The target is bacterial uL18, a protein of the large ribosomal subunit. The site spans a face of its strands, together with neighboring loops and helical residues.

Target sequence: MSKTAQKSVLRERRKKRIRKKIGGGTSERPRLSVFRSDMHVYAQVIDDLNGVTLASVSSFERGNHRRANVEVCQELGKTLAERCKAKNIGAVVFDKNGFAYHGRVKALADGARDGGLQF

Starting nanobody sequence: QLQLVESGGGLVQPGGSLRLSCEASGFTFSLSLMGWYRQAPGKQRELVAYIFFLGATYYADSVKGRFTISRDNAKNTVYLQMNSLRPEDTAIYYCAKVILYPGRDGDEYWGKGTPVTVSS

Folding the sequences together gives this model.
Amino acid sequence: MSKTAQKSVLRERRKKRIRKKIGGGTSERPRLSVFRSDMHVYAQVIDDLNGVTLASVSSFERGNHRRANVEVCQELGKTLAERCKAKNIGAVVFDKNGFAYHGRVKALADGARDGGLQF
Amino acid sequence: QLQLVESGGGLVQPGGSLRLSCEASGFTFSLSLMGWYRQAPGKQRELVAYIFFLGATYYADSVKGRFTISRDNAKNTVYLQMNSLRPEDTAIYYCAKVILYPGRDGDEYWGKGTPVTVSS
């Protein structure tokens, strides 16, 4: 068995473990992954099977000089939904990555739902 | 400890090109966003472009079509290719990296900046 074939098998096994750890987003139902820092919010819509981000938003798009609030996060959620629609993505699996579901995280999710993204 | 080292800035004529590089030194393996920001004299720091670990990008309207951000994750490096430079692109350009953590606020790191001057 060649080294190349062994590397391919090991890479596929690692991909399966990563998918199980992070909720298993696919191209048909990608994972809406949300993170935050003190000042900003970050969201990605990820096809975990293929290892690519299909759409994203961040409050950095509005500048880095003031804290993103609930209103900004709701608008970002709507923007994310628009970016998803442009790529024919209508449904996602939501992953709040251990953050509490309120405040800026909830606002982003609410905005994405208001924009038509189902989860 | 994480350090960000920018290079590639300088003086260039209008219409010219520059390529900025930013290398993150230190032990980091993480989900991250990297980006470029700029600050002209007397102005607030503004976003130029950012790129997520998996390659999704965003550009400020003022630079779309002229600037290209890319990253080489193996070298822990982000690049900004700046074409068709204009005098209003004159600024100090800062590299930033945000490390994202499950369940807690991310850490933001900034470089010292590299000056870019566009004038005839």

Numbering is sequential along each chain, not by an antibody scheme. The target offers aromatic side chains at F35, Y42 and F60, a small patch around I46, and a polar stretch made of R36, S37 and D38. All structures and binding effects described here are computed, not measured. Each mutant is built on the template, meaning the best design so far.

What does D105->N do in CDR3, where the binder's aspartate forms a salt bridge with target R36, rests on S37 and lies near the like charge of D38? It is predicted to strengthen binding and enters the template. Asparagine hydrogen-bonds to target R36 and still touches S37. Relief of repulsion from D38 may outweigh the lost salt bridge in this setting.

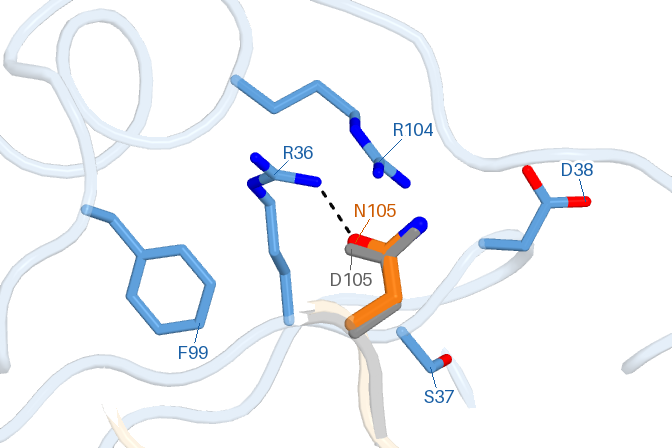
D105->N beside target R36, S37 and D38, with the old side chain gray, the new one orange and target residues blue. The close-ups each come from a single predicted structure, whose polar contacts are dashed; the description keeps to bonds found in a majority of the models.

Binder L54, in CDR2, only grazes target I46, G51 and T53, so how does L54->I fare? It is predicted to weaken binding, and leucine stays. Isoleucine settles against target I46, but contacts shift elsewhere: binder Y50 and W110 gain interactions, while L33, Y37 and F52 lose those with target F60, N64 and Y42, respectively. Branching nearer the backbone may nudge the whole binder.

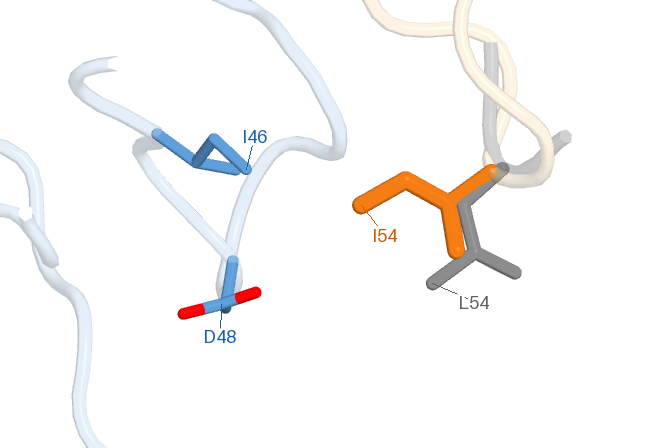
L54->I near target I46 and D48, with the old binder overlaid on the new pose.

What follows from F52->Y, A56->S and L100->F together? Binder F52 touches target Y42, Q44 and S56, binder A56 meets target T53, and binder L100 lies against target F35 and Y42. The mutant is predicted to bind more tightly and becomes the template. Binder Y52 hydrogen-bonds to the backbone of target V57, binder S56 bonds to target S56, and binder F100 keeps leucine's aromatic partners. New hydrogen bonds and ring packing could both contribute, but no mutation is isolated.

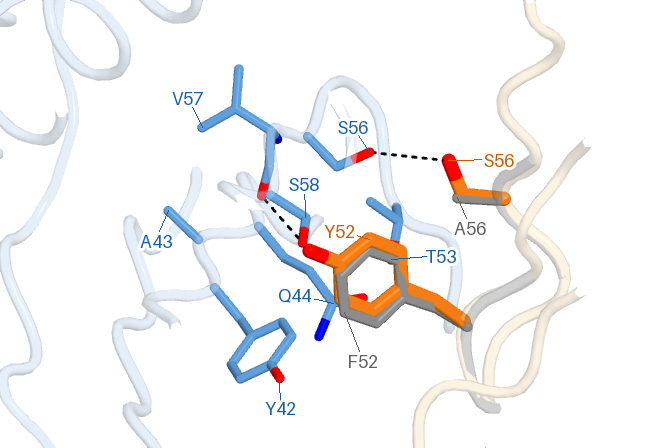
F52->Y and A56->S with target Q44, T53, S56 and V57.

How do Y52->F and N105->E fare, given that the old residues hydrogen-bond to target V57 and R36, respectively? They are predicted to be harmful and are dropped. The V57 bond disappears, and glutamate forms a salt bridge with target R36 while approaching the negative D38. Either change might carry the cost.

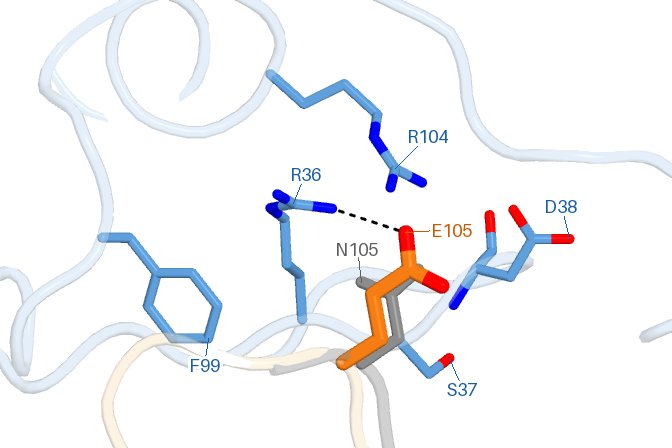
N105->E with target R36, S37 and D38.

What happens with L33->A and G103->R, where the leucine contacts target Y42 and F60 and the glycine bonds backbone to backbone with target N97? Binding is predicted to diminish sharply, so the template stands. No reliable bound arrangement emerges. Alanine may leave a cavity, or arginine may not fit where glycine does.

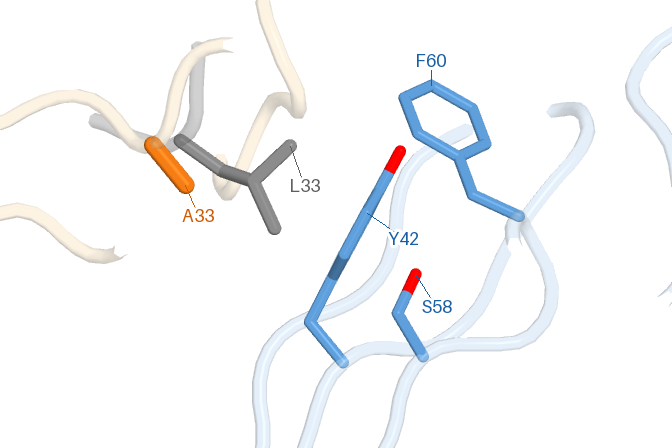
L33->A overlaid on the earlier pose, with target Y42, S58 and F60.

What is the effect of V98->D with N105->S? The valine sits against target Y42 and F60, and the asparagine bonds to target R36. This mutant is far inferior by the score and is discarded. Its placement is uncertain, but burying a charge against aromatic rings is plausibly costly; serine's share is unknown.

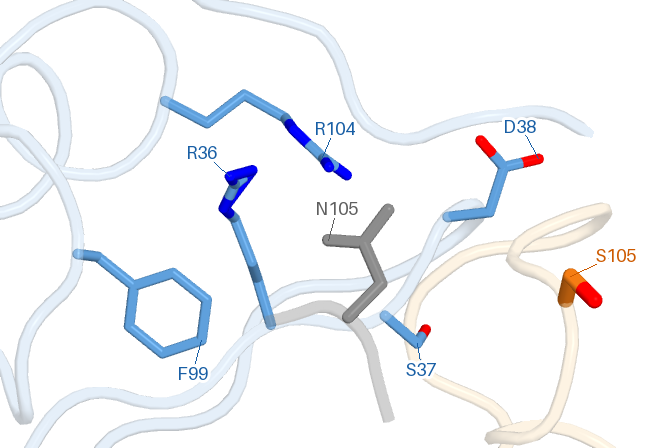
N105->S overlaid on the earlier pose, with target R36, S37 and D38.

Does R104->L matter, when this binder arginine only brushes target R36 and F99? It is predicted to weaken binding greatly, and arginine stays. The mutant cannot be placed with confidence, and the sparse original contacts do not explain the loss.

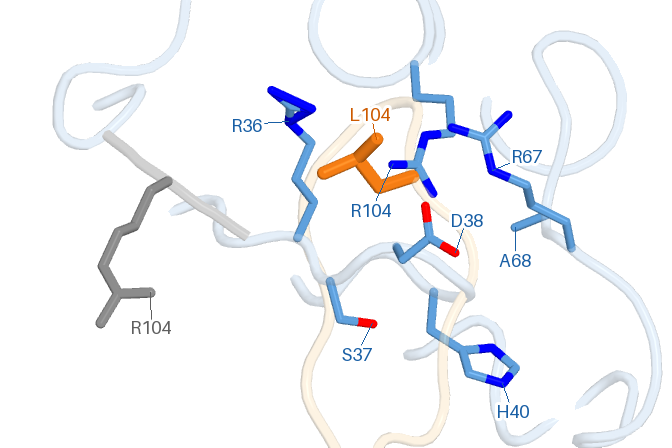
Binder R104->L overlaid on the earlier pose, near target R36, S37, D38 and H40.

How does N105->E combine with E108->L? Binder N105 hydrogen-bonds to target R36, and binder E108 to target S37 and Y42. The pair is predicted to be very harmful and is not kept. No dependable structure results, though leucine cannot make glutamate's side-chain hydrogen bonds, which may be part of the cause.

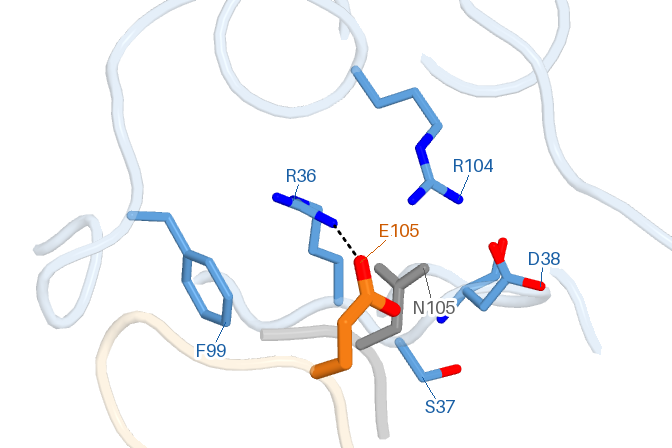
N105->E beside target R36, S37, D38 and F99.

What comes of L54->Y, F100->W and R104->W? The leucine now rests on target I46, G51 and V52, the phenylalanine on F35 and Y42, and the arginine skims R36 and F99. The mutant is predicted to bind far more weakly and is set aside. Its contacts are unresolved; any of the bulky new rings might crowd the interface.

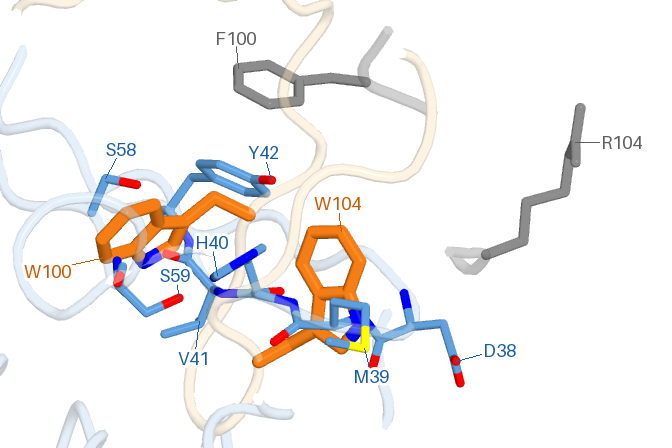
F100->W and R104->W overlaid on the earlier pose, with target D38, M39, H40 and Y42.

What about Y52->F with Y58->R, where the first tyrosine bonds to target V57 and the second lies against target E61 and R83? The mutant is inferior by the score, so both tyrosines remain. The V57 bond is lost, and arginine keeps both neighbors but brings positive charge near target R83. Either effect could contribute.

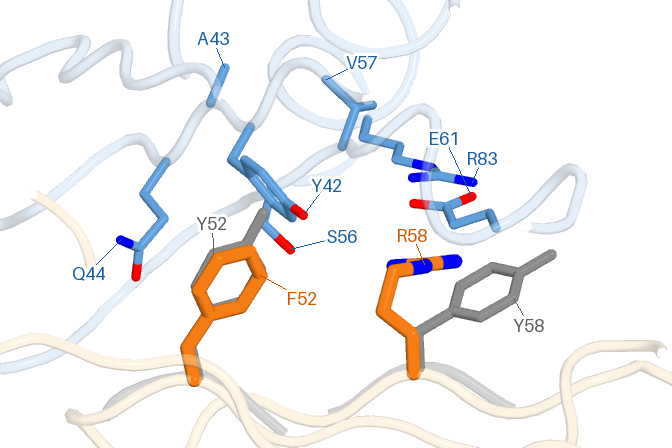
Y52->F and Y58->R with target Y42, V57, E61 and R83.

How does CDR2 respond to Y52->I, S56->N and Y58->T? The first two old residues hydrogen-bond to target V57 and S56, and the third contacts target E61 and R83. These mutations are predicted to diminish binding greatly and are rejected. Asparagine bonds to the backbone of target T53, but both earlier bonds and the R83 contact vanish, as does the bond from binder Y50 to target S58. The new contacts apparently cannot replace that network.

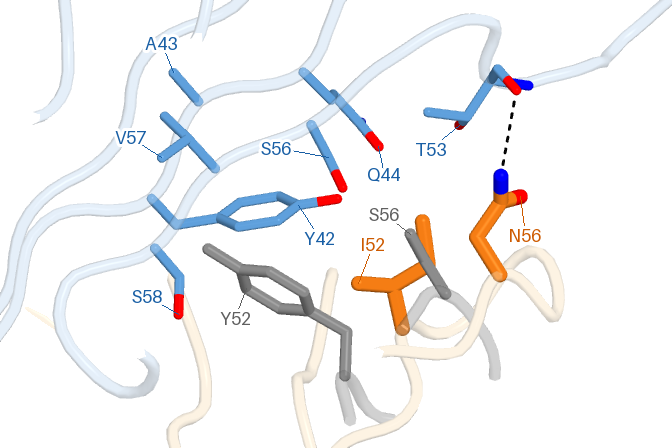
Y52->I and S56->N with target Y42, T53, S56 and V57.

What does L33->E do where the binder's leucine meets target Y42 and F60? It is predicted to be severely harmful, and leucine is retained. No trustworthy pose is found, but this aromatic patch probably suits a nonpolar partner, since a carboxylate pays heavily for leaving water.

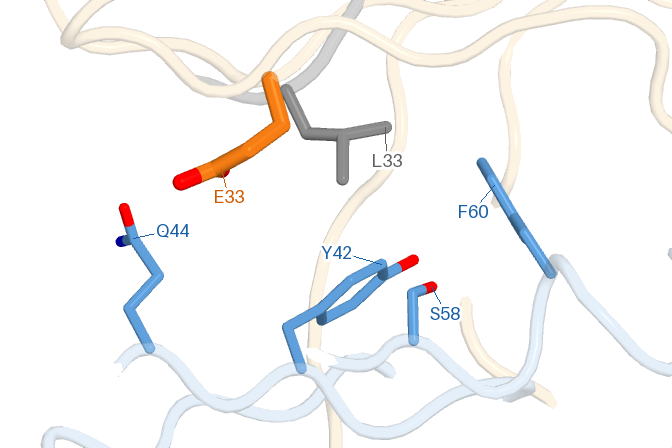
L33->E overlaid on the earlier pose, with target Y42, Q44, S58 and F60.

What if Y52->F and N105->D replace the residues bonded to target V57 and R36? The pair is predicted to be harmless, with about the same outcome as the template, which stays. The V57 bond goes, while the salt bridge to target R36 returns along with the like charge near D38. The contacts do not explain the tie, which suggests that neither binder Y52 nor N105 is indispensable.

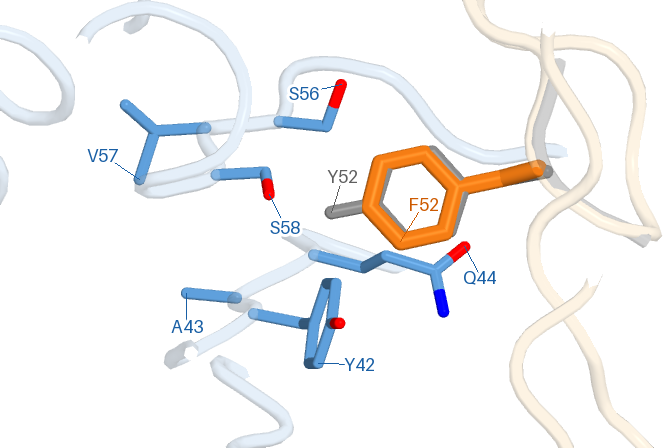
Y52->F with target Y42, Q44, S56 and V57.

Do F53->Y and I99->V make a difference, when the phenylalanine hardly reaches target Q44 and the isoleucine has no lasting target contact? They are predicted to boost binding, and both join the template. Tyrosine lightly touches target Q44 and I46, and valine still lacks a steady partner. The contacts leave the gain unexplained; an effect on loop shape is possible.

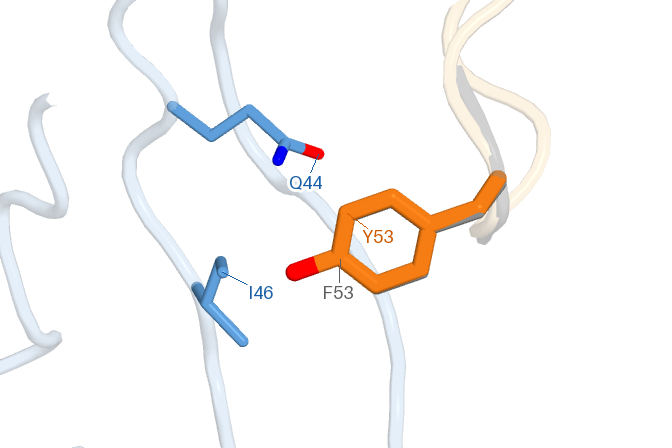
F53->Y with target Q44 and I46.

How does N105->H fare, where the asparagine bonds to target R36 and now touches both S37 and D38? The mutant is predicted to bind much more weakly, so asparagine stays. The complex is too uncertain to show new contacts, but a ring may be too bulky for this stretch.

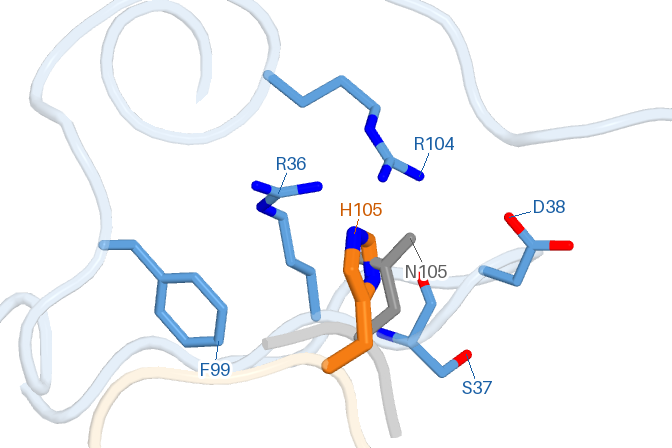
N105->H with target R36, S37 and D38.

What results from Y52->F and Y53->F, when the first tyrosine bonds to target V57 and the second grazes target Q44 and I46? Removing both hydroxyls is predicted to weaken binding, and the template is unchanged. The V57 bond is lost, binder F53 makes no stable contact, and binder L54 leaves target I46. The hydroxyls may together help seat CDR2.

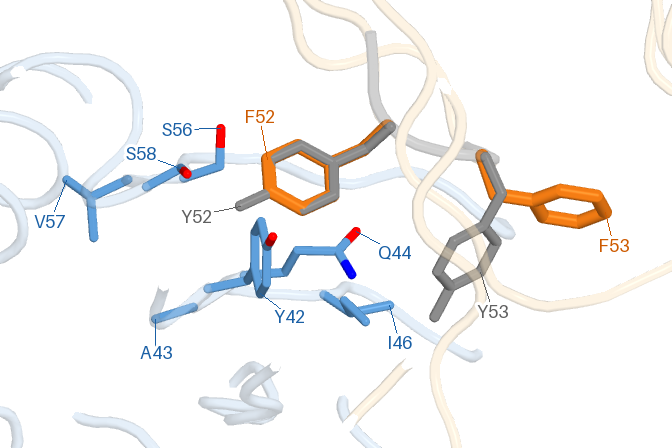
Y52->F and Y53->F with target Y42, Q44, I46 and V57.

What do Y50->H, R104->N and G106->K do together? The tyrosine hydrogen-bonds to target E61 and the S58 backbone, the arginine brushes target R36 and F99, and the glycine shares a backbone hydrogen bond with R36. The mutant is far inferior by the score and is dropped. Without a reliable pose, lost tyrosine bonds and a distorted CDR3 are only candidate causes.

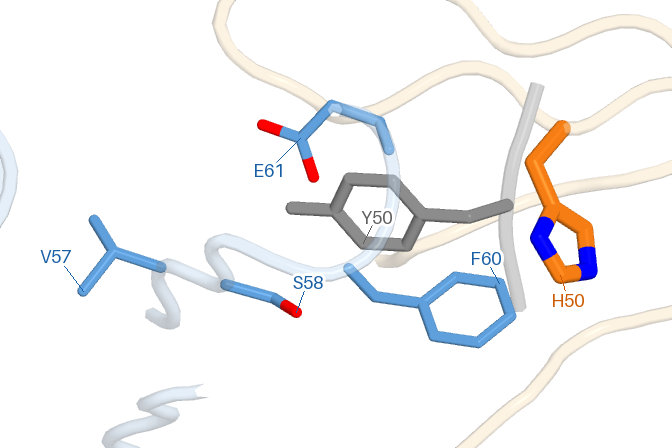
Y50->H with target V57, S58, F60 and E61.

How does L54->Y pair with N105->D, where the leucine contacts target I46, G51 and V52 and the asparagine bonds to target R36? The pair is predicted to be very harmful, and neither is kept. No clear binding mode emerges. Aspartate is tolerated in an earlier combination, so suspicion falls on the tyrosine.

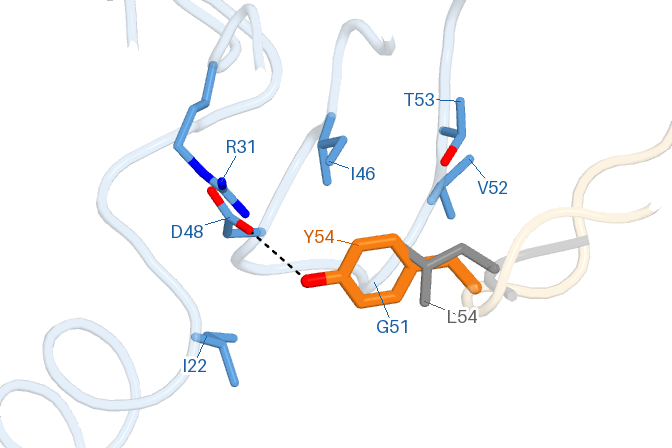
L54->Y with target I46, D48, G51, V52 and T53.

What does L54->Y do alone, replacing the leucine that lies on target I46, G51 and V52? It is predicted to diminish binding sharply, and leucine remains. The placement is again uncertain, but this mutation suffices for a large loss, probably because the patch cannot accommodate a long, rigid ring.

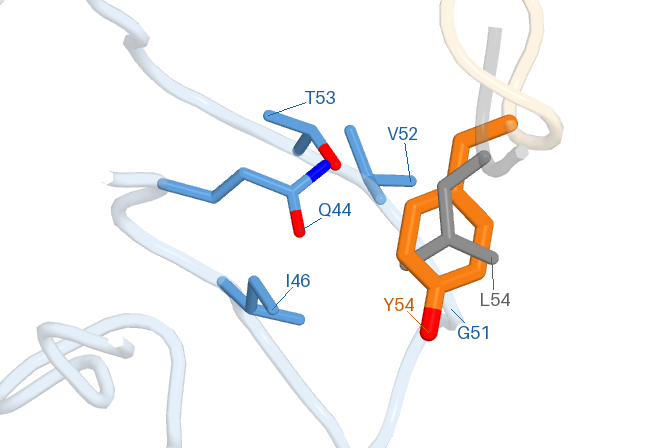
L54->Y with target Q44, I46, G51, V52 and T53.

The best design overall carries F52->Y, F53->Y, A56->S, I99->V, L100->F and D105->N. It is far superior to the start by the score, and its interface is predicted with confidence.

Final sequence: QLQLVESGGGLVQPGGSLRLSCEASGFTFSLSLMGWYRQAPGKQRELVAYIYYLGSTYYADSVKGRFTISRDNAKNTVYLQMNSLRPEDTAIYYCAKVVFYPGRNGDEYWGKGTPVTVSS

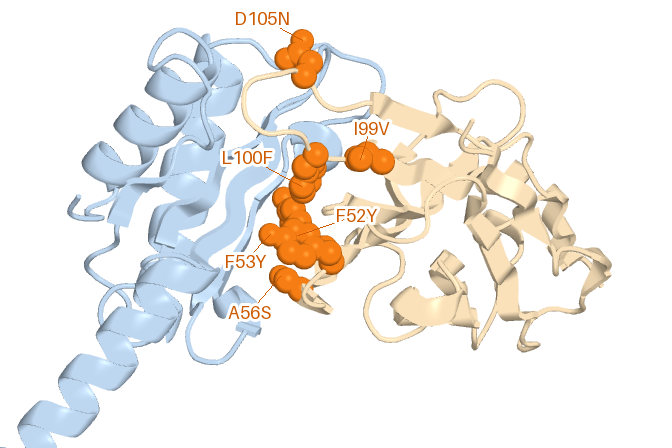
The final complex, with the target pale blue, the binder pale orange and side chains that differ from the start as orange spheres.

The predictions favor a binder that covers target F35, Y42 and F60 with nonpolar side chains, here L33, V98 and F100, supported by framework Y37 and L47. Along the target's strands, they favor hydroxyl-bearing residues in CDR2: binder Y50, Y52 and S56 supply hydrogen bonds, with Y53 and Y58 alongside. For the patch at target I46, binder position 54 does better with leucine than with isoleucine or tyrosine.

At the target's polar loops, the favored design keeps backbone bonds from binder G103 and G106 and side-chain bonds from E108 and a small polar residue at 105, preferably asparagine. It also keeps binder R104 despite its slight contact. The predictions argue against charge facing the aromatic patch, rings at binder positions 54 and 105, and replacing several CDR2 hydrogen-bonding residues at once.